# Fitting an antibody to a winged helix domain

An aspartate on a helix, its negative charge facing an antibody's heavy chain, is the landmark of this site. The target is an ArnR1-like winged helix-turn-helix domain-containing protein from Ignisphaera aggregans, and the binder is an antibody Fv. Every structure and binding outcome here is a computer prediction, not a measurement.

Target: MNRKRNKLLIVMDILETLSRESIAPTRLAIHVNMPYDRLINILRELESKGLIKIVDGSHSRSVVLTDKGLKLLEELRRIKNILSEYGLL

Starting design: VH: EVQLLESGGGLVQPGGSLRLTCATSGFTISDYRMSWVRQAPGKGLEWVSSYGAGVDYTYYADSVKGRFTISRDNSKSTLSLHMNSLRAEDSALYFCAKVLEPYLPNRAFDSWGQGTLVTVSS VL: DIQMTQSPSTLSASVGDRVTITCRASQSISNYRAWYQQKPGKAPKLLIYTADNLYSGVPSRFSGSGSGTEFTLTISSLQPDDFATYYCQHSEGAYYTFGQGTKVEIK

Predicted complex (target, then binder):
């Protein structure tokens, strides 16, 4: 039985995955253990903020991390490291 | 056809300043992460600085942070590198480079200029 | 920071040889990995991007492989045009790291 992740942890998981690869939304949903419909709503929100981009191909779509999204991920990683140093994770 | 042409290199004394310019054509400069990569004589490649795709965020190698400033002029399709407090270690051929795909974080450089030489010497 | 170490620094080979160049990262790295070829007085040319994708126009004798902390460039049958210096590159976050280079020379 998995605990519900808060939105921050979900967003960080998405951004971490995209920092390593571009990926189809269906595969990303599996990777982050989330129903597709919920994931696509989050992705559209992130895209509207310029943090990711959904790129359409002729037969498939992929999700990629923008430079703005990369900067957010870097800040989130830094905060996580600080919290770990204080034993708060 | 994608073209990148660097200029502004030359001989400069330690502590001096220099401005490099990369004229671009064949693509929309703001769609791509643009970078400066340098190569000291007889040495390997070293990333220097990047300007983010579709944003005004800039990134610097630790070795140049605080001394170099990258800028982009979308209307003139140019990338610039303003170099201050130059050191002997900054002597290199400076390349302008473009990443492979627009708005994508595929970070490989598929297009390079021929470079402009910077020599920092007393 | 991630440091990249290429080996060997220099490699002597004959036309027709299988050549393997290895790049080792100081920690586990993403698949945002690339290989470049550079000849004297020229700009680098992209060979391989995103670990194992062959860039347009690059001969099929070039291939990339590897995972974790090590990745390789292989030239299956060395040709006269392949005598050059090769660089690995990895990007992580906003930063790029290049290997020191491997010079492939005629034996």
């Amino acid at each position: 039985m998995n605990r519900k992740r808060n939105k921050l942890l979900i967003v960080m998981d998405i951004l971490e995955t995209l920092s390593r690869e571009s990926i189809a939304p269906t595969r990303l949903a599996i990777h982050v253990n989330m129903p597709y419909d919920r994931l696509i709503n989050i992705l559209r929100e992130l895209e509207s903020k310029g943090l990711i981009k959904i790129v359409d191909g002729s037969h498939s779509r992929s999700v990629v991390l923008t430079d703005k999204g990369l900067k957010l991920l870097e800040e989130l990683r830094r905060i996580k490291n600080i919290l770990s140093e204080y034993g708060l994770l | 056809e994608v073209q990148l042409l660097e200029s502004g290199g030359g001989l400069v004394q330690p502590g001096g300043s220099l401005r490099l310019t990369c004229a671009t054509s064949g693509f929309t400069i703001s769609d791509y992460r643009m970078s400066w990569v340098r190569q000291a004589p007889g040495k390997g490649l070293e990333w220097v600085s990047s300007y983010g795709a579709g944003v005004d965020y800039t990134y610097y190698a630790d070795s140049v942070k605080g001394r170099f400033t990258i800028s982009r002029d979308n209307s003139k399709s140019t990338l610039s590198l303003h170099m201050n407090s130059l050191r002997a270690e900054d002597s290199a051929l400076y390349f302008c480079a473009k990443v492979l795909e627009p708005y994508l974080p595929n970070r490989a450089f598929d297009s390079w200029g021929q470079g402009t030489l910077v020599t920092v010497s007393s | 920071d991630i440091q990249m170490t290429q080996s060997p620094s220099t490699l002597s080979a004959s036309v027709g040889d299988r050549v393997t160049i290895t790049c080792r990262a100081s920690q586990s790295i993403s698949n945002y990995r690339a290989w470049y070829q550079q000849k004297p007085g020229k700009a680098p040319k992209l060979l391989i991007y995103t670990a194992d994708n062959l860039y347009s126009g690059v001969p099929s004798r070039f291939s990339g492989s590897g995972s974790g902390t090590e990745f390789t460039l292989t030239i299956s049958s060395l040709q006269p045009d392949d005598f050059a210096t090769y660089y690995c590159q990895h990007s992580e976050g906003a930063y790029y790291t290049f290997g020191q280079g491997t010079k492939v020379e005629i034996k």

H: and L: mark the antibody's heavy and light chains, each numbered sequentially. Residues without a prefix belong to the target.

The aspartate is D67, which forms a salt bridge with H:R33 and a hydrogen bond with the backbone of H:A53. CDR-H2 lies along its helix, CDR-H3 meets strand residues K53 and V64, and CDR-L1 covers L18 to E21. Each round modifies the incumbent, the best design so far, and is compared with it.

## CDR-H2 and CDR-L3 near L70

Q: What happens in round 1, with G to N at position H:52 and G to N at position L:93?

A: The pair is predicted to weaken binding, so the starting design stays. The glycines only graze D67 and L70, respectively, and the variant has no reliable placement on the target. Either site may lack room for asparagine.

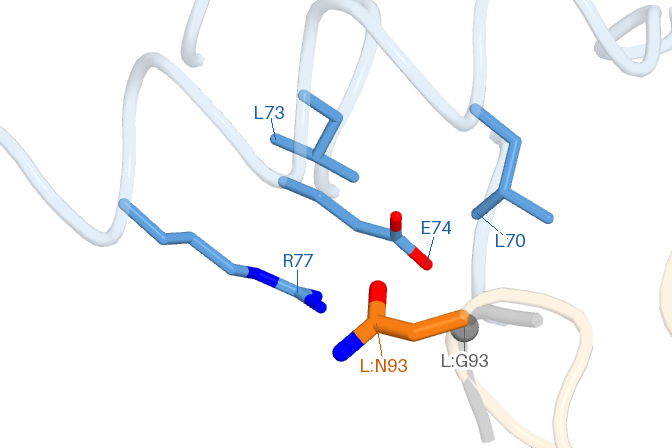
G to N at L:93, overlaid on the earlier pose near L70 and E74, with the old side chain gray, the new one orange and target residues blue. Each close-up shows one of several predicted models, with close polar atoms joined by dashes; some don't hold up in repeat predictions, and the text doesn't count them.

Q: How does round 2 fare, with Y to F at position H:59 and G to A at position L:93?

A: It comes out far ahead in the prediction and becomes the incumbent. H:Y59 only brushed D67, K71 and E74, whereas H:F59 packs against L70. L:A93 rests on S19 and L70, H:Y57 also reaches L70, and L:N31 gains a hydrogen bond to S22. Dropping a hydroxyl and adding a methyl plausibly give the leucine a snug nonpolar cover, though the credit cannot be divided.

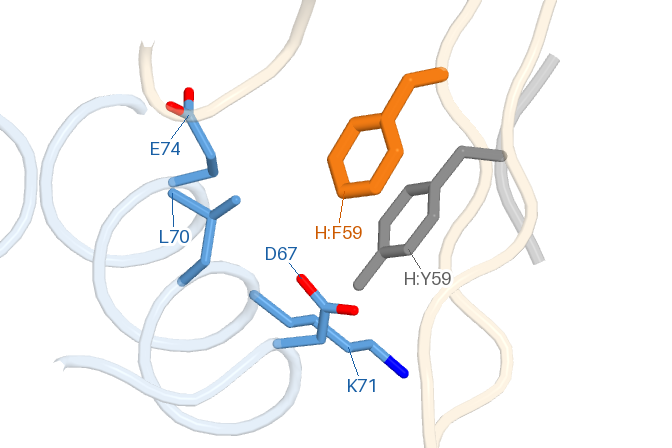
Y to F at H:59, with D67, L70, K71 and E74.

## CDR-H3 at K53 and CDR-H2 along the helix

Q: Round 3 brings Y to N at position H:103 and S to K at position L:28. What follows?

A: Predicted binding is essentially unchanged, and the incumbent stays. H:Y103 leaned on K53, while asparagine only skims K53 and T66. Neither residue at L:28 makes a lasting contact. The ring's packing on K53 therefore seems dispensable.

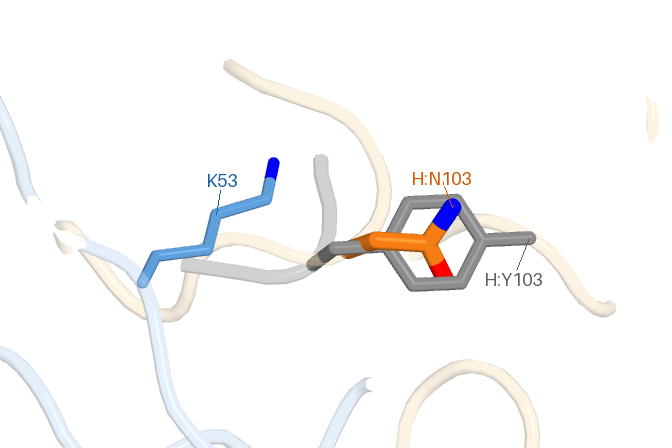
Y to N at H:103, beside K53.

Q: What about round 4, with V to Y at position H:55 and Y to T at position H:103?

A: These changes are expected to reduce affinity sharply. The incumbent has H:V55 against D67 and K68 and H:Y103 against K53, but the variant cannot be placed with confidence. Since H:103 tolerated asparagine, the likelier problem is a bulky ring where valine fitted against the helix.

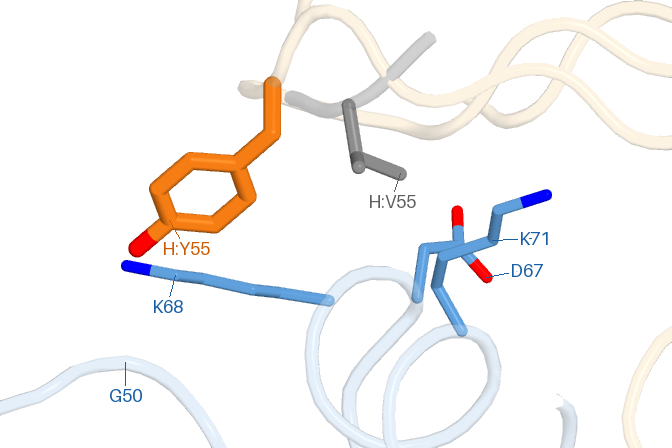
V to Y at H:55, with D67, K68 and K71.

Q: Where do Y to H at position H:57 and Y to L at position H:103 leave round 5?

A: It comes out behind in the prediction. H:Y57 spanned L70, K71 and E74. Histidine keeps the latter two and hydrogen-bonds to E74, but loses L70. H:L103 makes only glancing contact with K53 and T66, and H:L104 loses its packing on the target's V55. A new hydrogen bond apparently does not repay the lost packing.

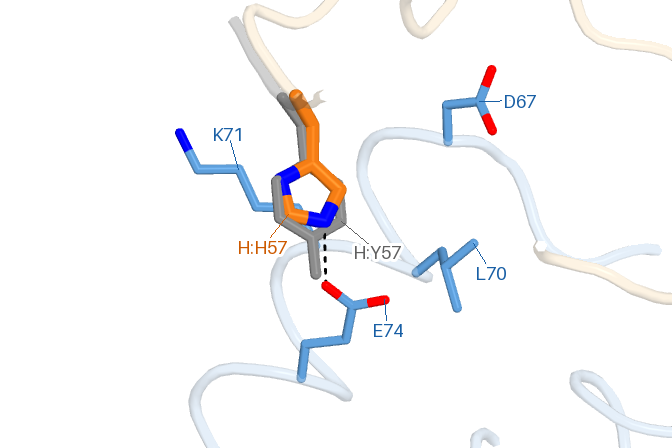
Y to H at H:57, with L70, K71 and E74.

## Around D67

Q: In round 6, what comes of R to Y at position H:33 and S to G at position L:28?

A: Binding is predicted to weaken greatly, and no dependable pose emerges. Tyrosine has no positive charge to replace arginine's salt bridge with D67. Because L:S28 had no stable contact to lose, the missing charge pair is the more probable cause.

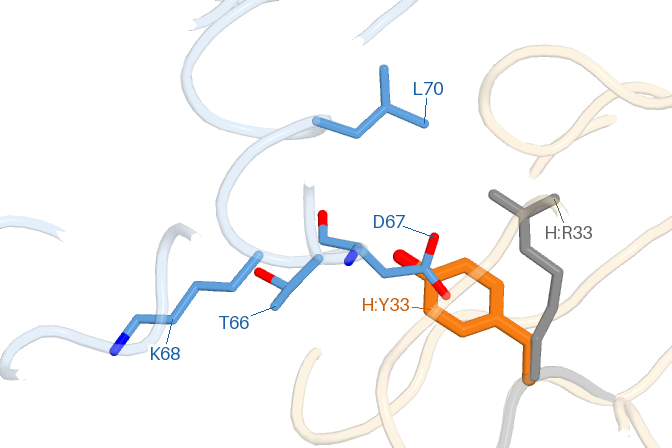
R to Y at H:33, overlaid on the earlier pose near T66, D67 and K68.

Q: How does round 7 compare, with V to T at position H:55 and A to K at position L:93?

A: It falls far behind in the prediction. Threonine, shaped like valine but more polar, keeps D67 and loses K68. L:K93 gives up alanine's packing on L70 and scarcely reaches S19. A long, charged side chain seems ill suited to that nonpolar spot, although both changes may contribute.

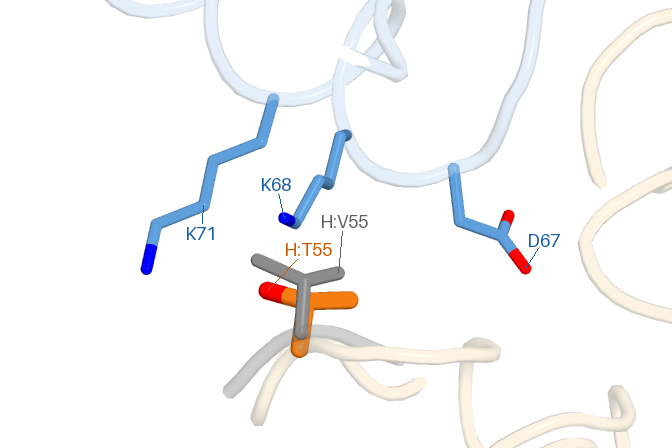
V to T at H:55, with D67, K68 and K71.

Q: Round 8 combines R to S at position H:33 with A to H at position H:53. What is the result?

A: A large reduction in affinity is expected, and the variant's placement is uncertain. Both original residues held D67. Serine is too short and uncharged to stand in for arginine, while histidine's bulk may displace the backbone that hydrogen-bonded to the aspartate.

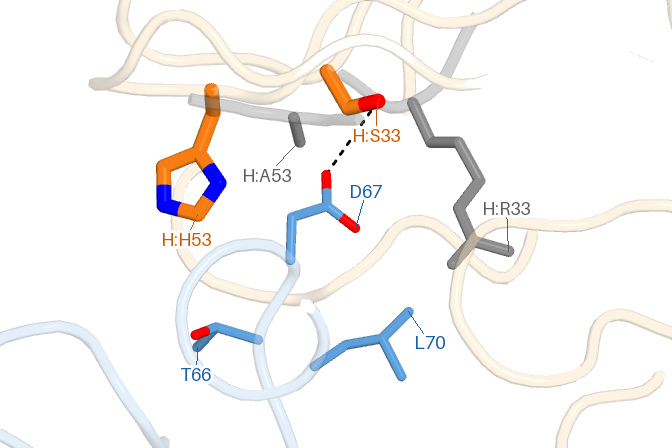
R to S at H:33 and A to H at H:53, with T66, D67 and L70.

Q: And round 9, with A to R at position H:53 and A to V at position L:93?

A: The pair is predicted to weaken binding severely, leaving no trustworthy pose. H:A53 bonded to D67 through its backbone, and L:A93 sat against S19 and L70. Arginine near an aspartate sounds attractive, as does valine near a leucine, but both need more space than alanine and either may crowd the interface.

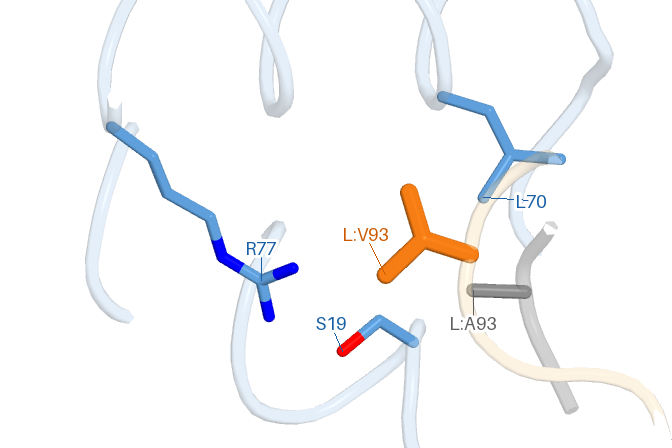
A to V at L:93, with S19, L70 and R77.

## CDR-H2 and CDR-L1

Q: What do G to N at position H:52 and Y to N at position L:32 do in round 10?

A: They come out far behind in the prediction, with no convincing arrangement of the complex. H:G52 lay at the edge of D67, and L:Y32 packed on E21. Asparagine adds bulk at the first site and removes a broad ring at the second, and either could be costly.

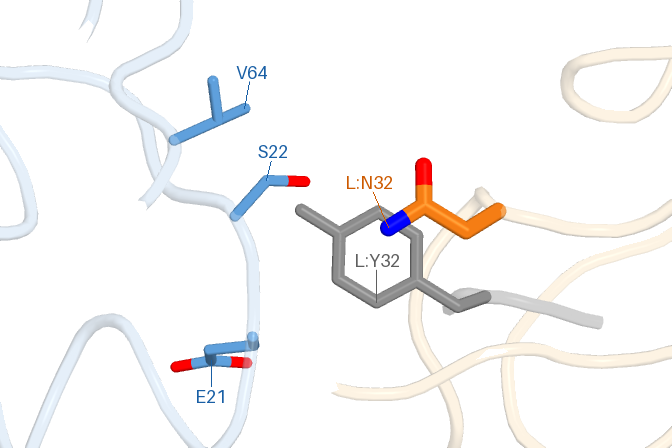
Y to N at L:32, with E21, S22 and V64.

Q: What if the changes are G to K at position H:52 and Y to R at position L:32, as in round 11?

A: Affinity is expected to drop steeply, and the pose is again unresolved. Positive side chains might seem natural partners for D67 and E21. Charge alone, it appears, cannot make up for crowding the glycine's site or losing the tyrosine's flat surface.

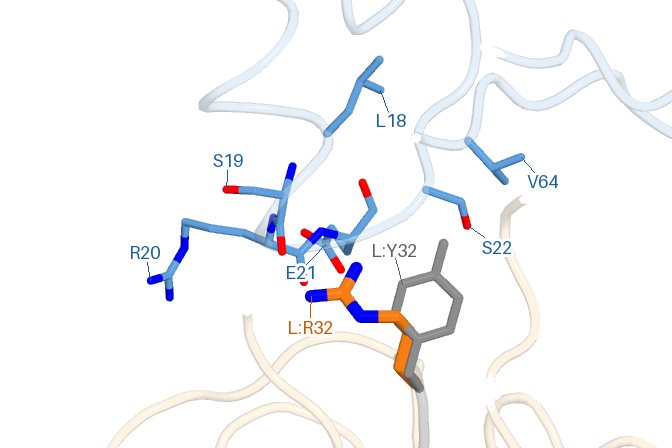
Y to R at L:32, overlaid on the earlier pose near R20, E21 and S22.

Q: How does round 12 turn out, with Y to L at position H:57 and S to N at position L:30?

A: It is predicted to weaken binding. H:L57 retains L70 and K71 but no longer reaches E74. L:N30 preserves serine's hydrogen bond to the R20 backbone but loses the packing on E21. Like histidine before it, leucine covers only part of tyrosine's footprint, which may explain some of the decline.

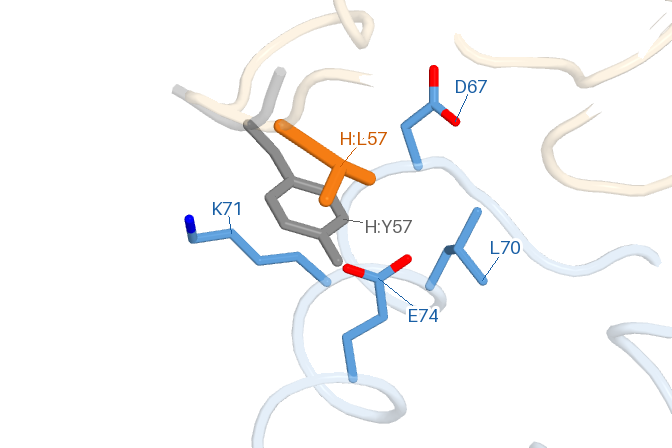
Y to L at H:57, with L70, K71 and E74.

Q: Round 13 pairs V to T at position H:55 with Y to G at position H:103. Where does it land?

A: It lands behind the incumbent in the prediction. This time threonine keeps valine's contacts with both D67 and K68. H:G103 leaves K53 and only brushes T66 and D67. Since K53 packing seemed dispensable in round 3, the contacts do not readily explain this result. Added polarity or a floppier loop could be responsible.

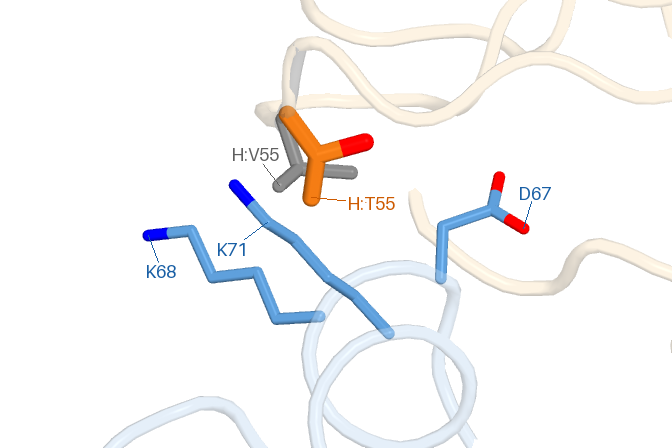
V to T at H:55, shown with D67, K68 and K71.

Q: What is the effect in round 14 of G to N at position H:52 and S to E at position L:28?

A: A large loss of affinity is expected, and no pose is credible. L:S28 makes no regular contact, so suspicion falls on H:52, beside D67. Every variant replacing this glycine has lost ground, suggesting little room for a side chain there.

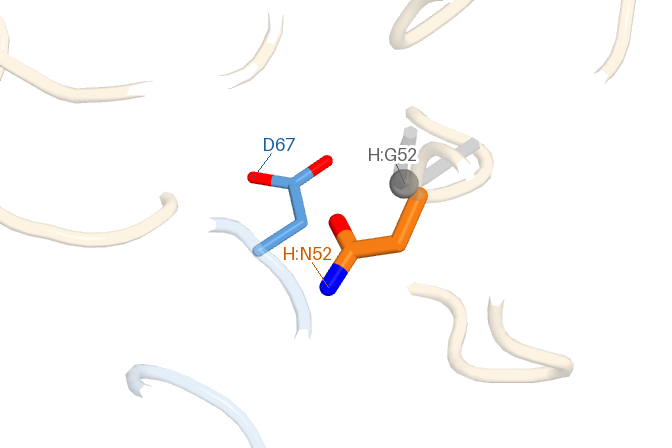
G to N at H:52, next to D67.

## The loops facing L65, D67 and R20

Q: What happens in round 15, with P to A at position H:105 and S to Y at position L:30?

A: The pair is expected to enhance affinity, and this design becomes the incumbent. H:P105 packed on V64, L65 and T66. Alanine packs on L65 and forms a backbone-to-backbone hydrogen bond with it, perhaps using the amide hydrogen that proline lacks. L:Y30 trades serine's hydrogen bond to the R20 backbone for packing on R20, while keeping E21.

Elsewhere, H:Y103 gains a backbone-to-backbone bond with D67, H:N106 bonds to the S19 backbone, and H:A53 packs on D67, although H:L104 leaves the target's V55. CDR-H3 seems to settle differently, but neither change can claim the gain alone.

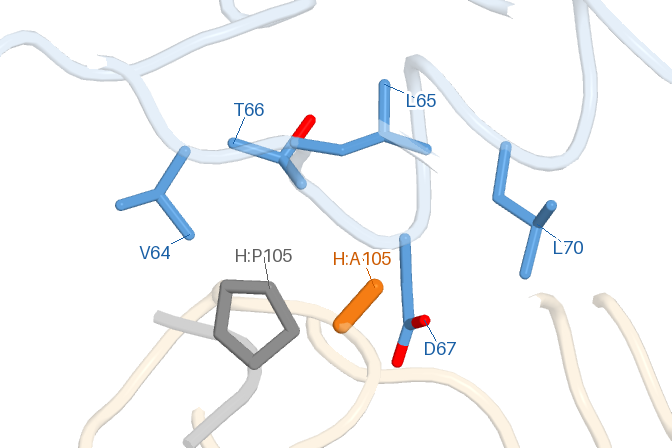
P to A at H:105, with V64, L65, T66 and D67.

Q: How do A to Y at position H:53 and Y to D at position L:30 fare in round 16?

A: They are predicted to weaken binding greatly, and the variant finds no well-defined position. H:A53 sat directly against D67, where a ring may not fit. Aspartate removes the aromatic surface covering R20 and E21, and its charge could repel the glutamate.

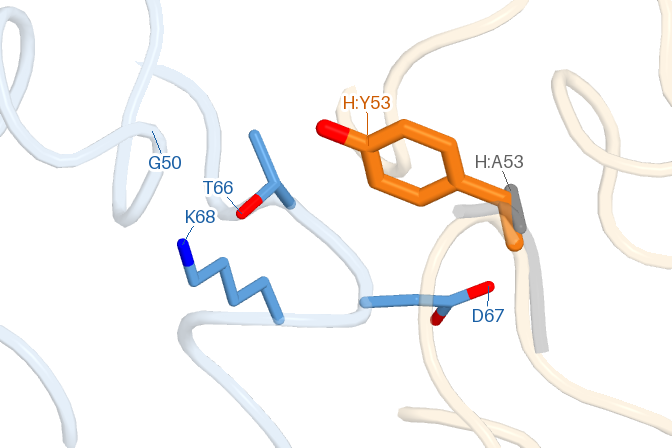
A to Y at H:53, overlaid on the earlier pose near T66, D67 and K68.

## The whole interface

The best design is that of round 15, carrying H:F59, H:A105, L:Y30 and L:A93. It comes out far ahead of the start in the prediction, with moderate confidence in its modelled interface.

Final design: VH: EVQLLESGGGLVQPGGSLRLTCATSGFTISDYRMSWVRQAPGKGLEWVSSYGAGVDYTFYADSVKGRFTISRDNSKSTLSLHMNSLRAEDSALYFCAKVLEPYLANRAFDSWGQGTLVTVSS VL: DIQMTQSPSTLSASVGDRVTITCRASQSIYNYRAWYQQKPGKAPKLLIYTADNLYSGVPSRFSGSGSGTEFTLTISSLQPDDFATYYCQHSEAAYYTFGQGTKVEIK

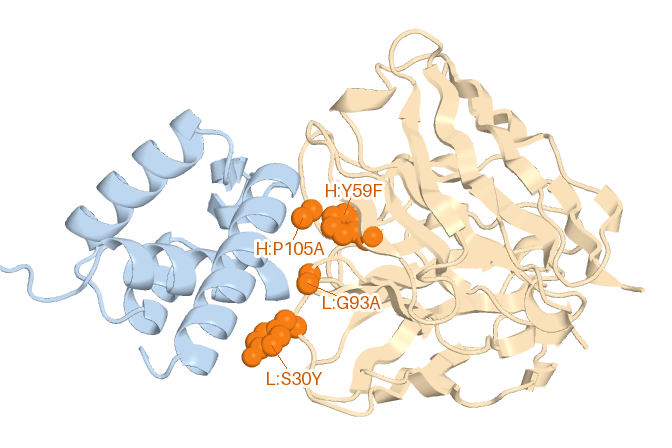
The final complex, with the target pale blue, the binder pale orange and side chains that differ from the start as orange spheres.

Changes came in pairs, so preferences at single positions remain inferences. At D67, the predictions favor arginine at H:33 for the salt bridge, with small residues nearby: glycine at H:52, alanine at H:53 and valine at H:55. Around L70, they favor the rings of H:Y57 and H:F59, and alanine at L:93, whose backbone bonds with S19 in the final design.

Along the strand, they favor alanine at H:105, bonding with the L65 backbone, while packing on K53 from H:103 appears less important. Over R20 and E21, they favor tyrosines at L:30 and L:32. The things to avoid are removing the charge at H:33, shrinking the rings at H:57 or L:32, and adding bulk at H:52, H:53, H:55 or L:93, even when a larger residue offers a complementary charge.